# A nanobody against a TusA family sulfurtransferase

The target is a TusA family sulfurtransferase from Candidatus Bipolaricaulota: MTRHHSSQKVLDLRGLKCPLTFVHLRLAFEEMNAGQLLRILIDDKLASVDVPKNAELEGHQVLSVKTLSDQLWEVCVRKAPFSDSPAS

The starting binder is a nanobody of 122 residues: QVQLVETGGGLVQAGGSLRLSCAASGNISRFNALGWYRQAPGKQRELVAAIVSDGSTRYADSVQGRFTISRDNAKNAVYLQMNSLTPEDTAVYFCNAVEPDPRDPSRFLDYWGQGTQVTVSS

In silico complex, binder last:
Amino acid sequence: MTRHHSSQKVLDLRGLKCPLTFVHLRLAFEEMNAGQLLRILIDDKLASVDVPKNAELEGHQVLSVKTLSDQLWEVCVRKAPFSDSPAS
Amino acid sequence: QVQLVETGGGLVQAGGSLRLSCAASGNISRFNALGWYRQAPGKQRELVAAIVSDGSTRYADSVQGRFTISRDNAKNAVYLQMNSLTPEDTAVYFCNAVEPDPRDPSRFLDYWGQGTQVTVSS
């Protein structure tokens, strides 16, 4: 039985620090569709704060920020939909 | 307003070398990161090399030891020296720059060049 699930992209940012994390985040969103989920892995404490902040500043919805272990964070983000109401 | 223009791409035999140049229209010392990314057909754009404002560099594992990123602030240019090229290095190479948004320093602005094609033949 094929399980239907919302498309979930994984972005592994382990080993990266800001601002390189920002560039990789931007590139990931560019290949995603509106409403799609992004699961982000981070092993830098400052990046664990900056990545969800940057996603929100770009208009996306941060769904969770979890500490998985001492040097591992998981951030889940939903890509913002196209806005029809203010432009229309 | 920052414009980035890549040059130096082309066709080269495996084992050969190329030097890519990225000319910036502004003072490159202001950027928090400068880098080269590449995209092969059917693949995601990936980091090749970056210089961060603290002076540190970062290389993709696949190019470590073969590629060298450098900058020349006087010429407002970023370079990528690519040695020991293989067909797996075939891609469009993009120059990238990142700076804080002057209107809101908690935001970043990123700039990309148009890309230059590198093709490595066997």

The site centres on the target's G15–P19 loop and the helix after it, where P19, L20, F22, V23 and L27 form a hydrophobic strip bordered by K17, H24, R26 and E31. A second helical stretch supplies D50, K53, N54 and L57.

The nanobody, numbered sequentially rather than by an antibody scheme, uses both framework and loops. Its framework residues Y37 and W112 cover target V23 and L27, CDR1 meets target P19, CDR2 lies over target L16 and L20, and CDR3 reaches from target P19 and F22 to L57. All structures and outcomes here are computational predictions, and none has been checked by experiment. Each variant is built on and compared with the current lead, initially the starting design.

## CDR3, CDR1 and the hydrophobic strip

The first variant combines N96S and V98G in CDR3, where N96 grazes target V23 and V98 rests against target P19 and F22. Predicted affinity decreases. Neither new residue keeps a steady contact, and the nanobody docks differently. Shortening both side chains probably leaves too little to cover the strip.

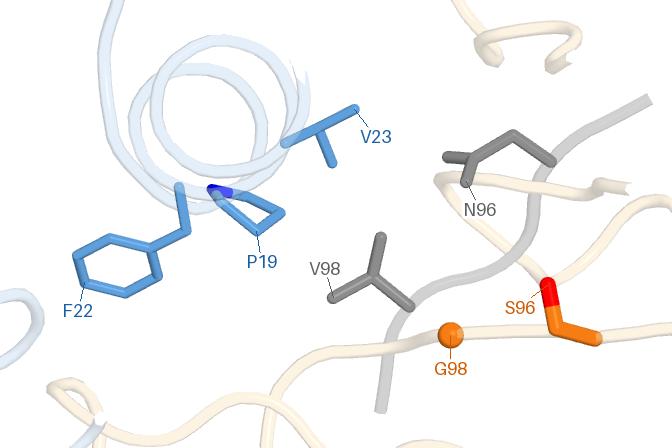
V98G and N96S, with old side chains in gray, new ones in orange, and target P19, F22 and V23 in blue. Only one of the repeated predictions is pictured each time, with dashes for its possible hydrogen bonds; the description keeps to bonds found in a majority of the models.

Next comes N96S alone, changing only the residue that brushes target V23. This variant underperforms badly in silico, and no reliable binding mode emerges. So light a contact does not explain the loss; the asparagine may help shape the base of CDR3.

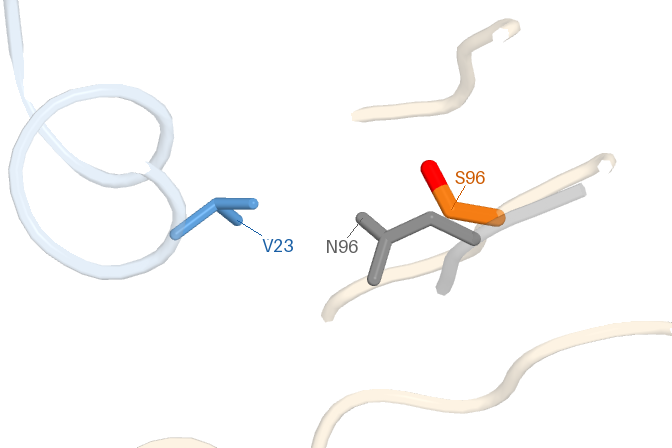
N96S beside target V23.

F108W enlarges the CDR3 ring that lies against target P19 and F22. The result is expected to be a weaker binder. The nanobody shifts, and W108 keeps target F22 but loses P19, suggesting that the larger ring is not readily accommodated in this background.

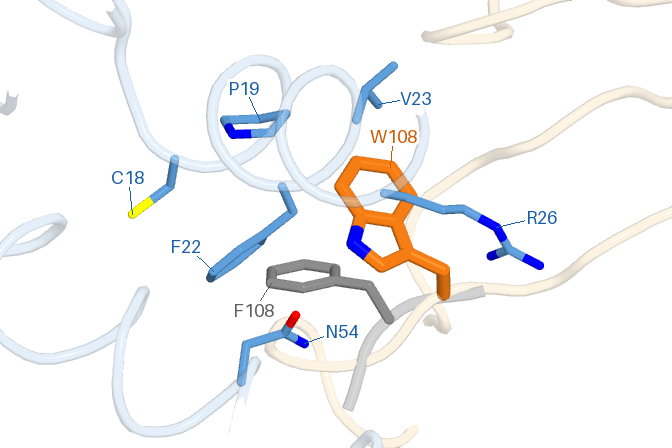
F108W with target P19, F22, V23 and their neighbours.

In CDR1, S29F replaces a serine that has no consistent contact with the target. Predicted affinity drops sharply, and the nanobody cannot be placed with confidence. The contacts offer no explanation, though a bulky ring could alter the loop's conformation.

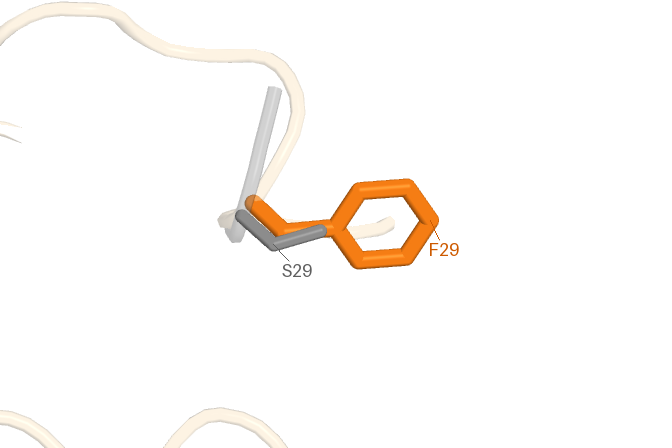
S29F laid onto the earlier design's pose, with no target residue close enough to draw.

N96Y and D110Y put tyrosines into CDR3. N96 lightly touches target V23, while D110 leans on target F22 and forms a salt bridge with target R26. The pair underperforms by a wide margin in silico, leaving the docking uncertain. Crowding or the loss of the charge could be responsible.

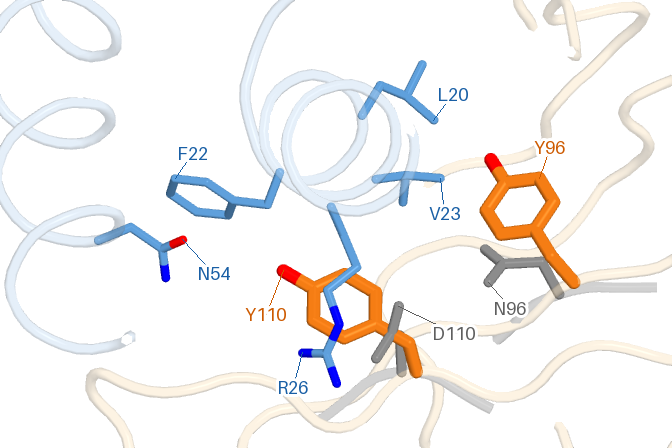
D110Y and N96Y near target F22, V23 and R26.

A33P alters a CDR1 alanine that sits against target P19, and the accompanying S106T alters a CDR3 serine that skims target K53, N54 and L57. A much weaker binder is expected, with no dependable pose. Proline may distort the backbone beside target P19, but its effect is not separated from the threonine's.

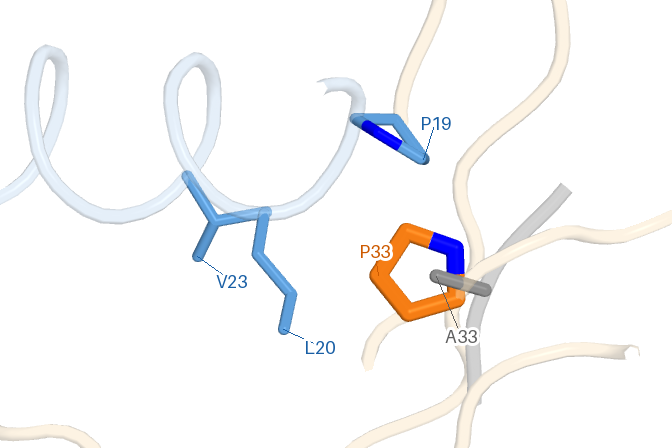
A33P near target P19, L20 and V23.

S106G removes that lightly engaged serine side chain, while D110R reverses the charge paired with target R26. Predicted affinity falls steeply, and the complex has no convincing arrangement. Repulsion between the arginines is plausible, as is extra loop flexibility from the glycine.

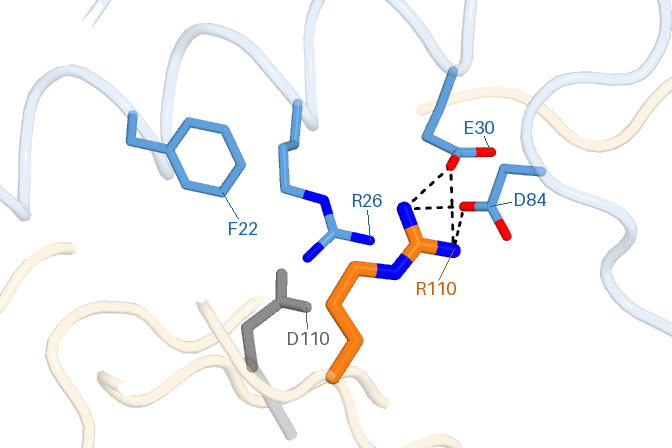
D110R with target F22, R26, E30 and D84.

Another variant couples S106T, at the fringe of the second helix, with F108N, which replaces the ring on target P19 and F22. It underperforms in silico. In an altered pose, T106 only grazes target F22 and D50, and N108 only grazes target P19, F22 and V23. A small amide is probably a poor cover for this hydrophobic surface.

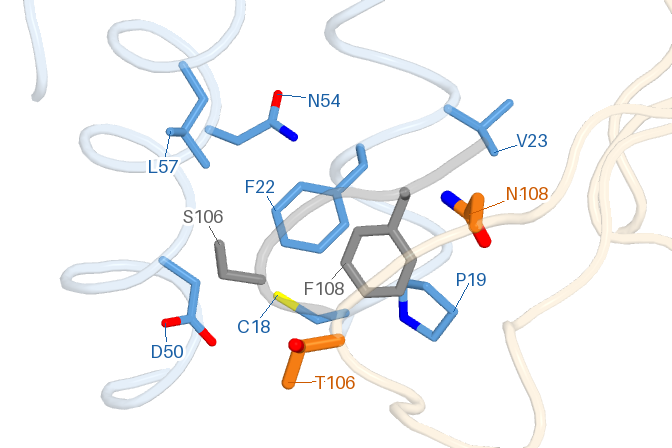
F108N and S106T among target P19, F22, D50, N54 and L57.

## CDR2 at the target loop, and position 108

R58N is combined with F108W. In CDR2, R58 hydrogen bonds to the backbone of target G15 and lies along L16 and L20; F108 covers target P19 and F22. Predicted affinity increases, and this variant becomes the current lead.

N58 contacts target L20, while W108 keeps target P19 and F22 and adds a hydrogen bond to target D50. Binder V98 loses target F22, and binder R107 loses its salt bridge to target E58. The indole offers an NH that phenylalanine lacks, but F108W alone underperformed, so the shorter residue at 58 may permit a pose that uses it. R58N is not tested alone.

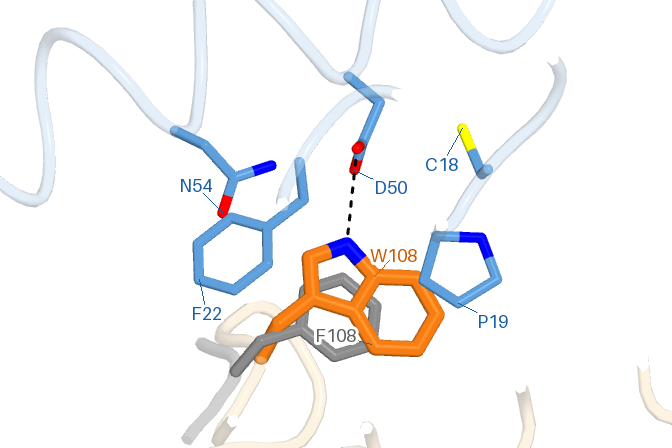
F108W with target P19, F22, D50 and N54.

V52Q puts a longer, polar side chain in place of the CDR2 valine resting on target L20. It outperforms the current lead in silico and is carried forward. Q52 makes only glancing contact with target K17, C18, P19 and L20. Its reach toward the loop may help, though these contacts do not clearly explain the gain.

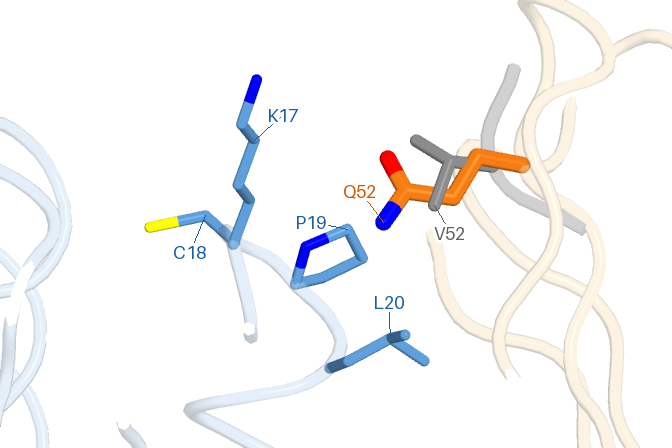
V52Q beside target K17, C18, P19 and L20.

Q52Y then replaces that loosely engaged glutamine, together with P100Q at a CDR3 position without a steady target contact. The variant is expected to be a stronger binder, and both edits enter the current lead.

Y52 lies against target K17, P19 and L20 and hydrogen bonds to the K17 backbone, while Q100 remains unengaged. Binder D54 gains a salt bridge to target K17, binder Y37 a hydrogen bond to target H24, and binder L47 a contact with target L20. Binder R45 and N58 release target L27 and L20, respectively. The tyrosine plausibly seats CDR2 better, although an indirect contribution from P100Q cannot be excluded.

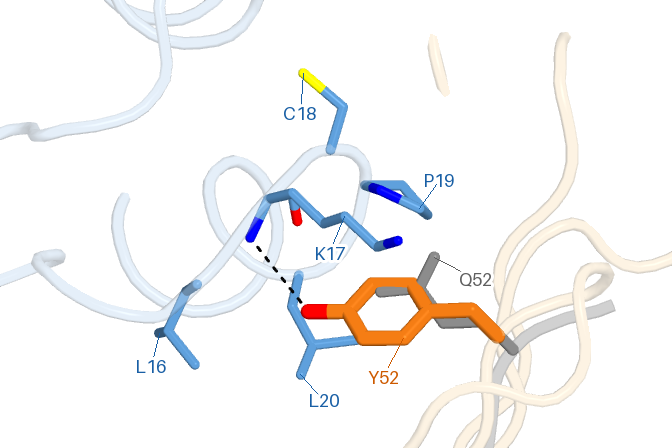
Q52Y alongside target L16 through L20.

Y52E exchanges the ring on target K17, P19 and L20 for a carboxylate. Predicted affinity decreases. E52 merely brushes target C18 and L20, and although some contacts form elsewhere, binder Y37 loses target H24 and binder L47 loses target L20. A negative charge near target K17 apparently cannot substitute for the ring's packing and hydrogen bond.

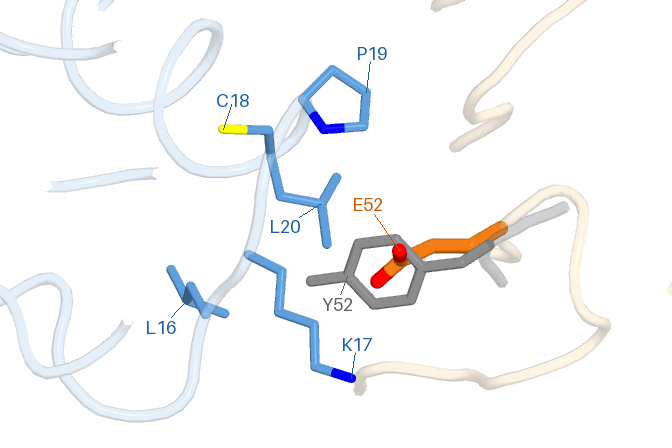
Y52E with target K17, C18, P19 and L20.

N58L and W108L introduce leucine at both positions. In the current lead, N58 touches target L16 and hydrogen bonds to the G15 backbone, while W108 spans target P19, F22 and D50. The variant underperforms in silico. The leucines keep the hydrophobic contacts but lose the hydrogen bonds, and binder S56 loses its bond to target K17. Packing alone seems insufficient at one or both positions.

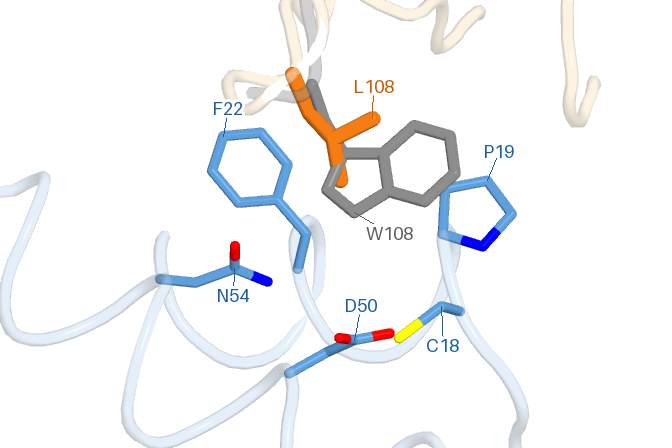
W108L near target P19, F22 and D50.

W108T, on its own, shrinks the residue that covers target P19 and F22 and bonds to D50. A weaker binder is expected. T108 retains only target F22, and binder D110 loses its contact with that ring. Threonine has a hydrogen bond donor but probably lacks the reach to span this patch.

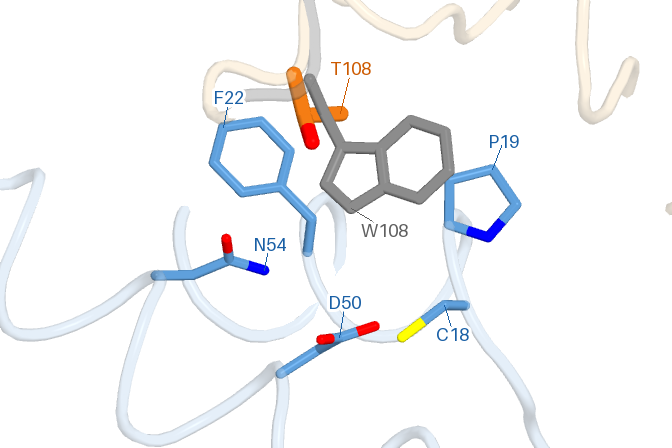
W108T near target P19, F22 and D50.

## CDR2 and CDR3 on either side of target P19

Y52P and D110R together replace the tyrosine on the target loop and the aspartate paired with target R26. Predicted affinity decreases greatly, and no trustworthy pose is found. Proline removes the ring and constrains the backbone, while arginine brings like charges together; either could be costly.

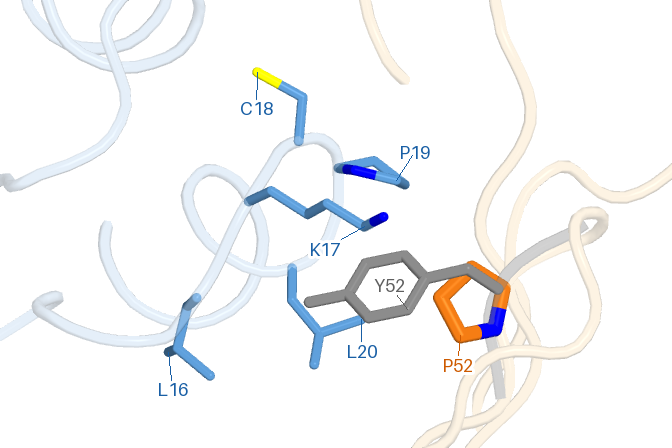
Y52P laid onto the earlier design's pose, with target L16 through L20.

Y52A trims the side chain on target K17, P19 and L20 to a methyl group. This underperforms the current lead in silico. A52 has no lasting contact, and as with glutamate, binder Y37 and L47 lose target H24 and L20, respectively. The repeated pattern suggests that Y52 also helps position the framework against the helix.

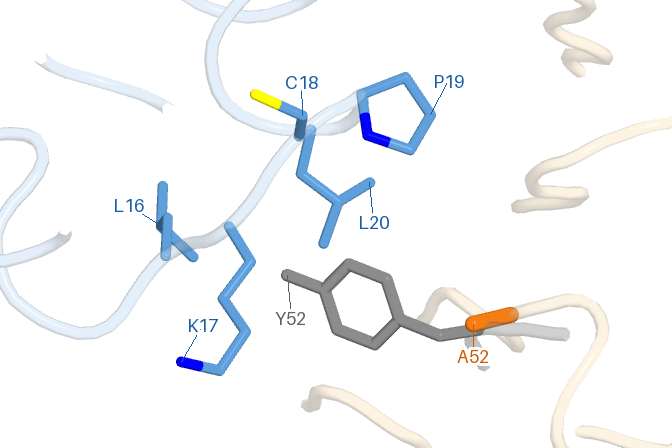
Y52A with target K17, P19 and L20.

S106L and D110P change the serine skimming target K53, N54 and L57 and the aspartate engaging target F22 and R26. Predicted affinity is essentially unchanged, and the current lead stays. L106 touches the same residues just as lightly, while P110 keeps target F22 without the salt bridge. That bridge therefore looks dispensable here, unless the leucine or a stiffer loop compensates for it.

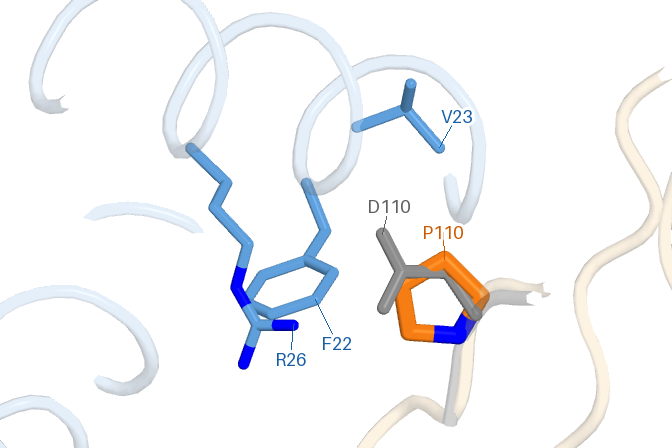
D110P beside target F22, V23 and R26.

Y52A returns with W108F, altering both the tyrosine on the target loop and the tryptophan bonded to target D50. The variant is expected to be a far weaker binder. A52 is again disengaged, and F108 contacts target C18, P19 and F22 but cannot bond to D50. The loss exceeds that of Y52A alone, suggesting that the indole contributes something phenylalanine cannot in this background.

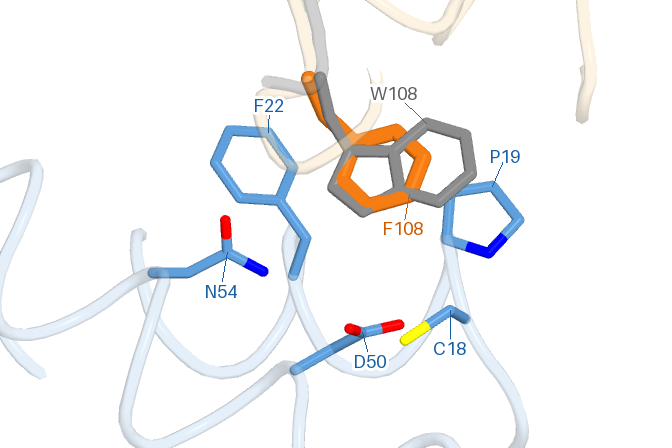
W108F with target C18, P19, F22 and D50.

V98H and R107W place aromatic rings at CDR3 positions that contact target P19 and L57, respectively. The pair underperforms heavily in silico. H98 touches target P19 and V23, and W107 touches target L57 and E58. However, binder W108 loses its bond to target D50, binder D110 leaves target F22, and binder W112 leaves target L27. The added bulk may make local contacts by displacing more useful ones.

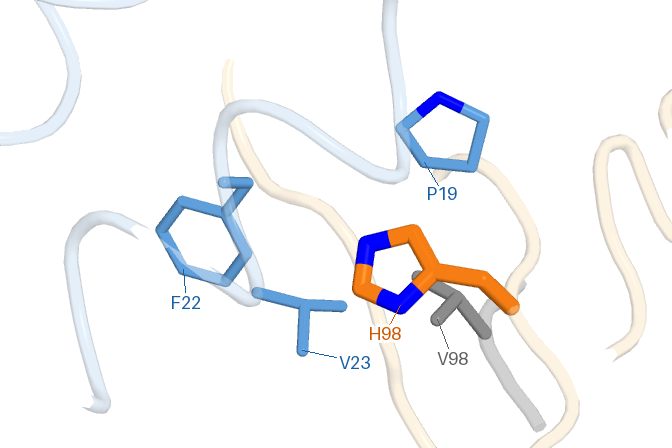
V98H near target P19, F22 and V23.

## The whole interface

The best design carries V52Y, R58N, P100Q and F108W. It far outperforms the starting nanobody in silico, and its interface is predicted with confidence.

Its sequence is: QVQLVETGGGLVQAGGSLRLSCAASGNISRFNALGWYRQAPGKQRELVAAIYSDGSTNYADSVQGRFTISRDNAKNAVYLQMNSLTPEDTAVYFCNAVEQDPRDPSRWLDYWGQGTQVTVSS

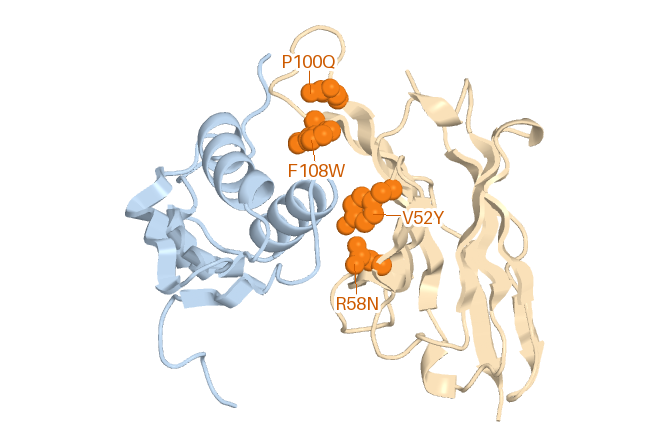
The final complex, with the target pale blue, the binder pale orange, and side chains that differ from the start as orange spheres.

The predictions favor a binder that covers the hydrophobic strip and hydrogen bonds along its edges. At binder position 52 they prefer tyrosine, which combines broad packing with a bond to the target K17 backbone. At 108 they prefer tryptophan, covering target P19 and F22 and reaching D50, provided that 58 is asparagine rather than the original arginine. Binder D54, S56 and N58 supply polar contacts to the target loop, while framework Y37, L47 and W112, never edited here, cover the helix.

The predictions also favor keeping N96 and a compact valine at 98. They disfavor alanine or glutamate at 52, smaller residues in place of W108, and phenylalanine at 29. Variants with arginine or tyrosine at 110, or proline at 33 or 52, also fare poorly, though always alongside another edit, and the salt bridge from 110 may be optional. Above all, the predictions favor judging side chains in combination, since the same tryptophan lowers predicted affinity in one background and supports it in another.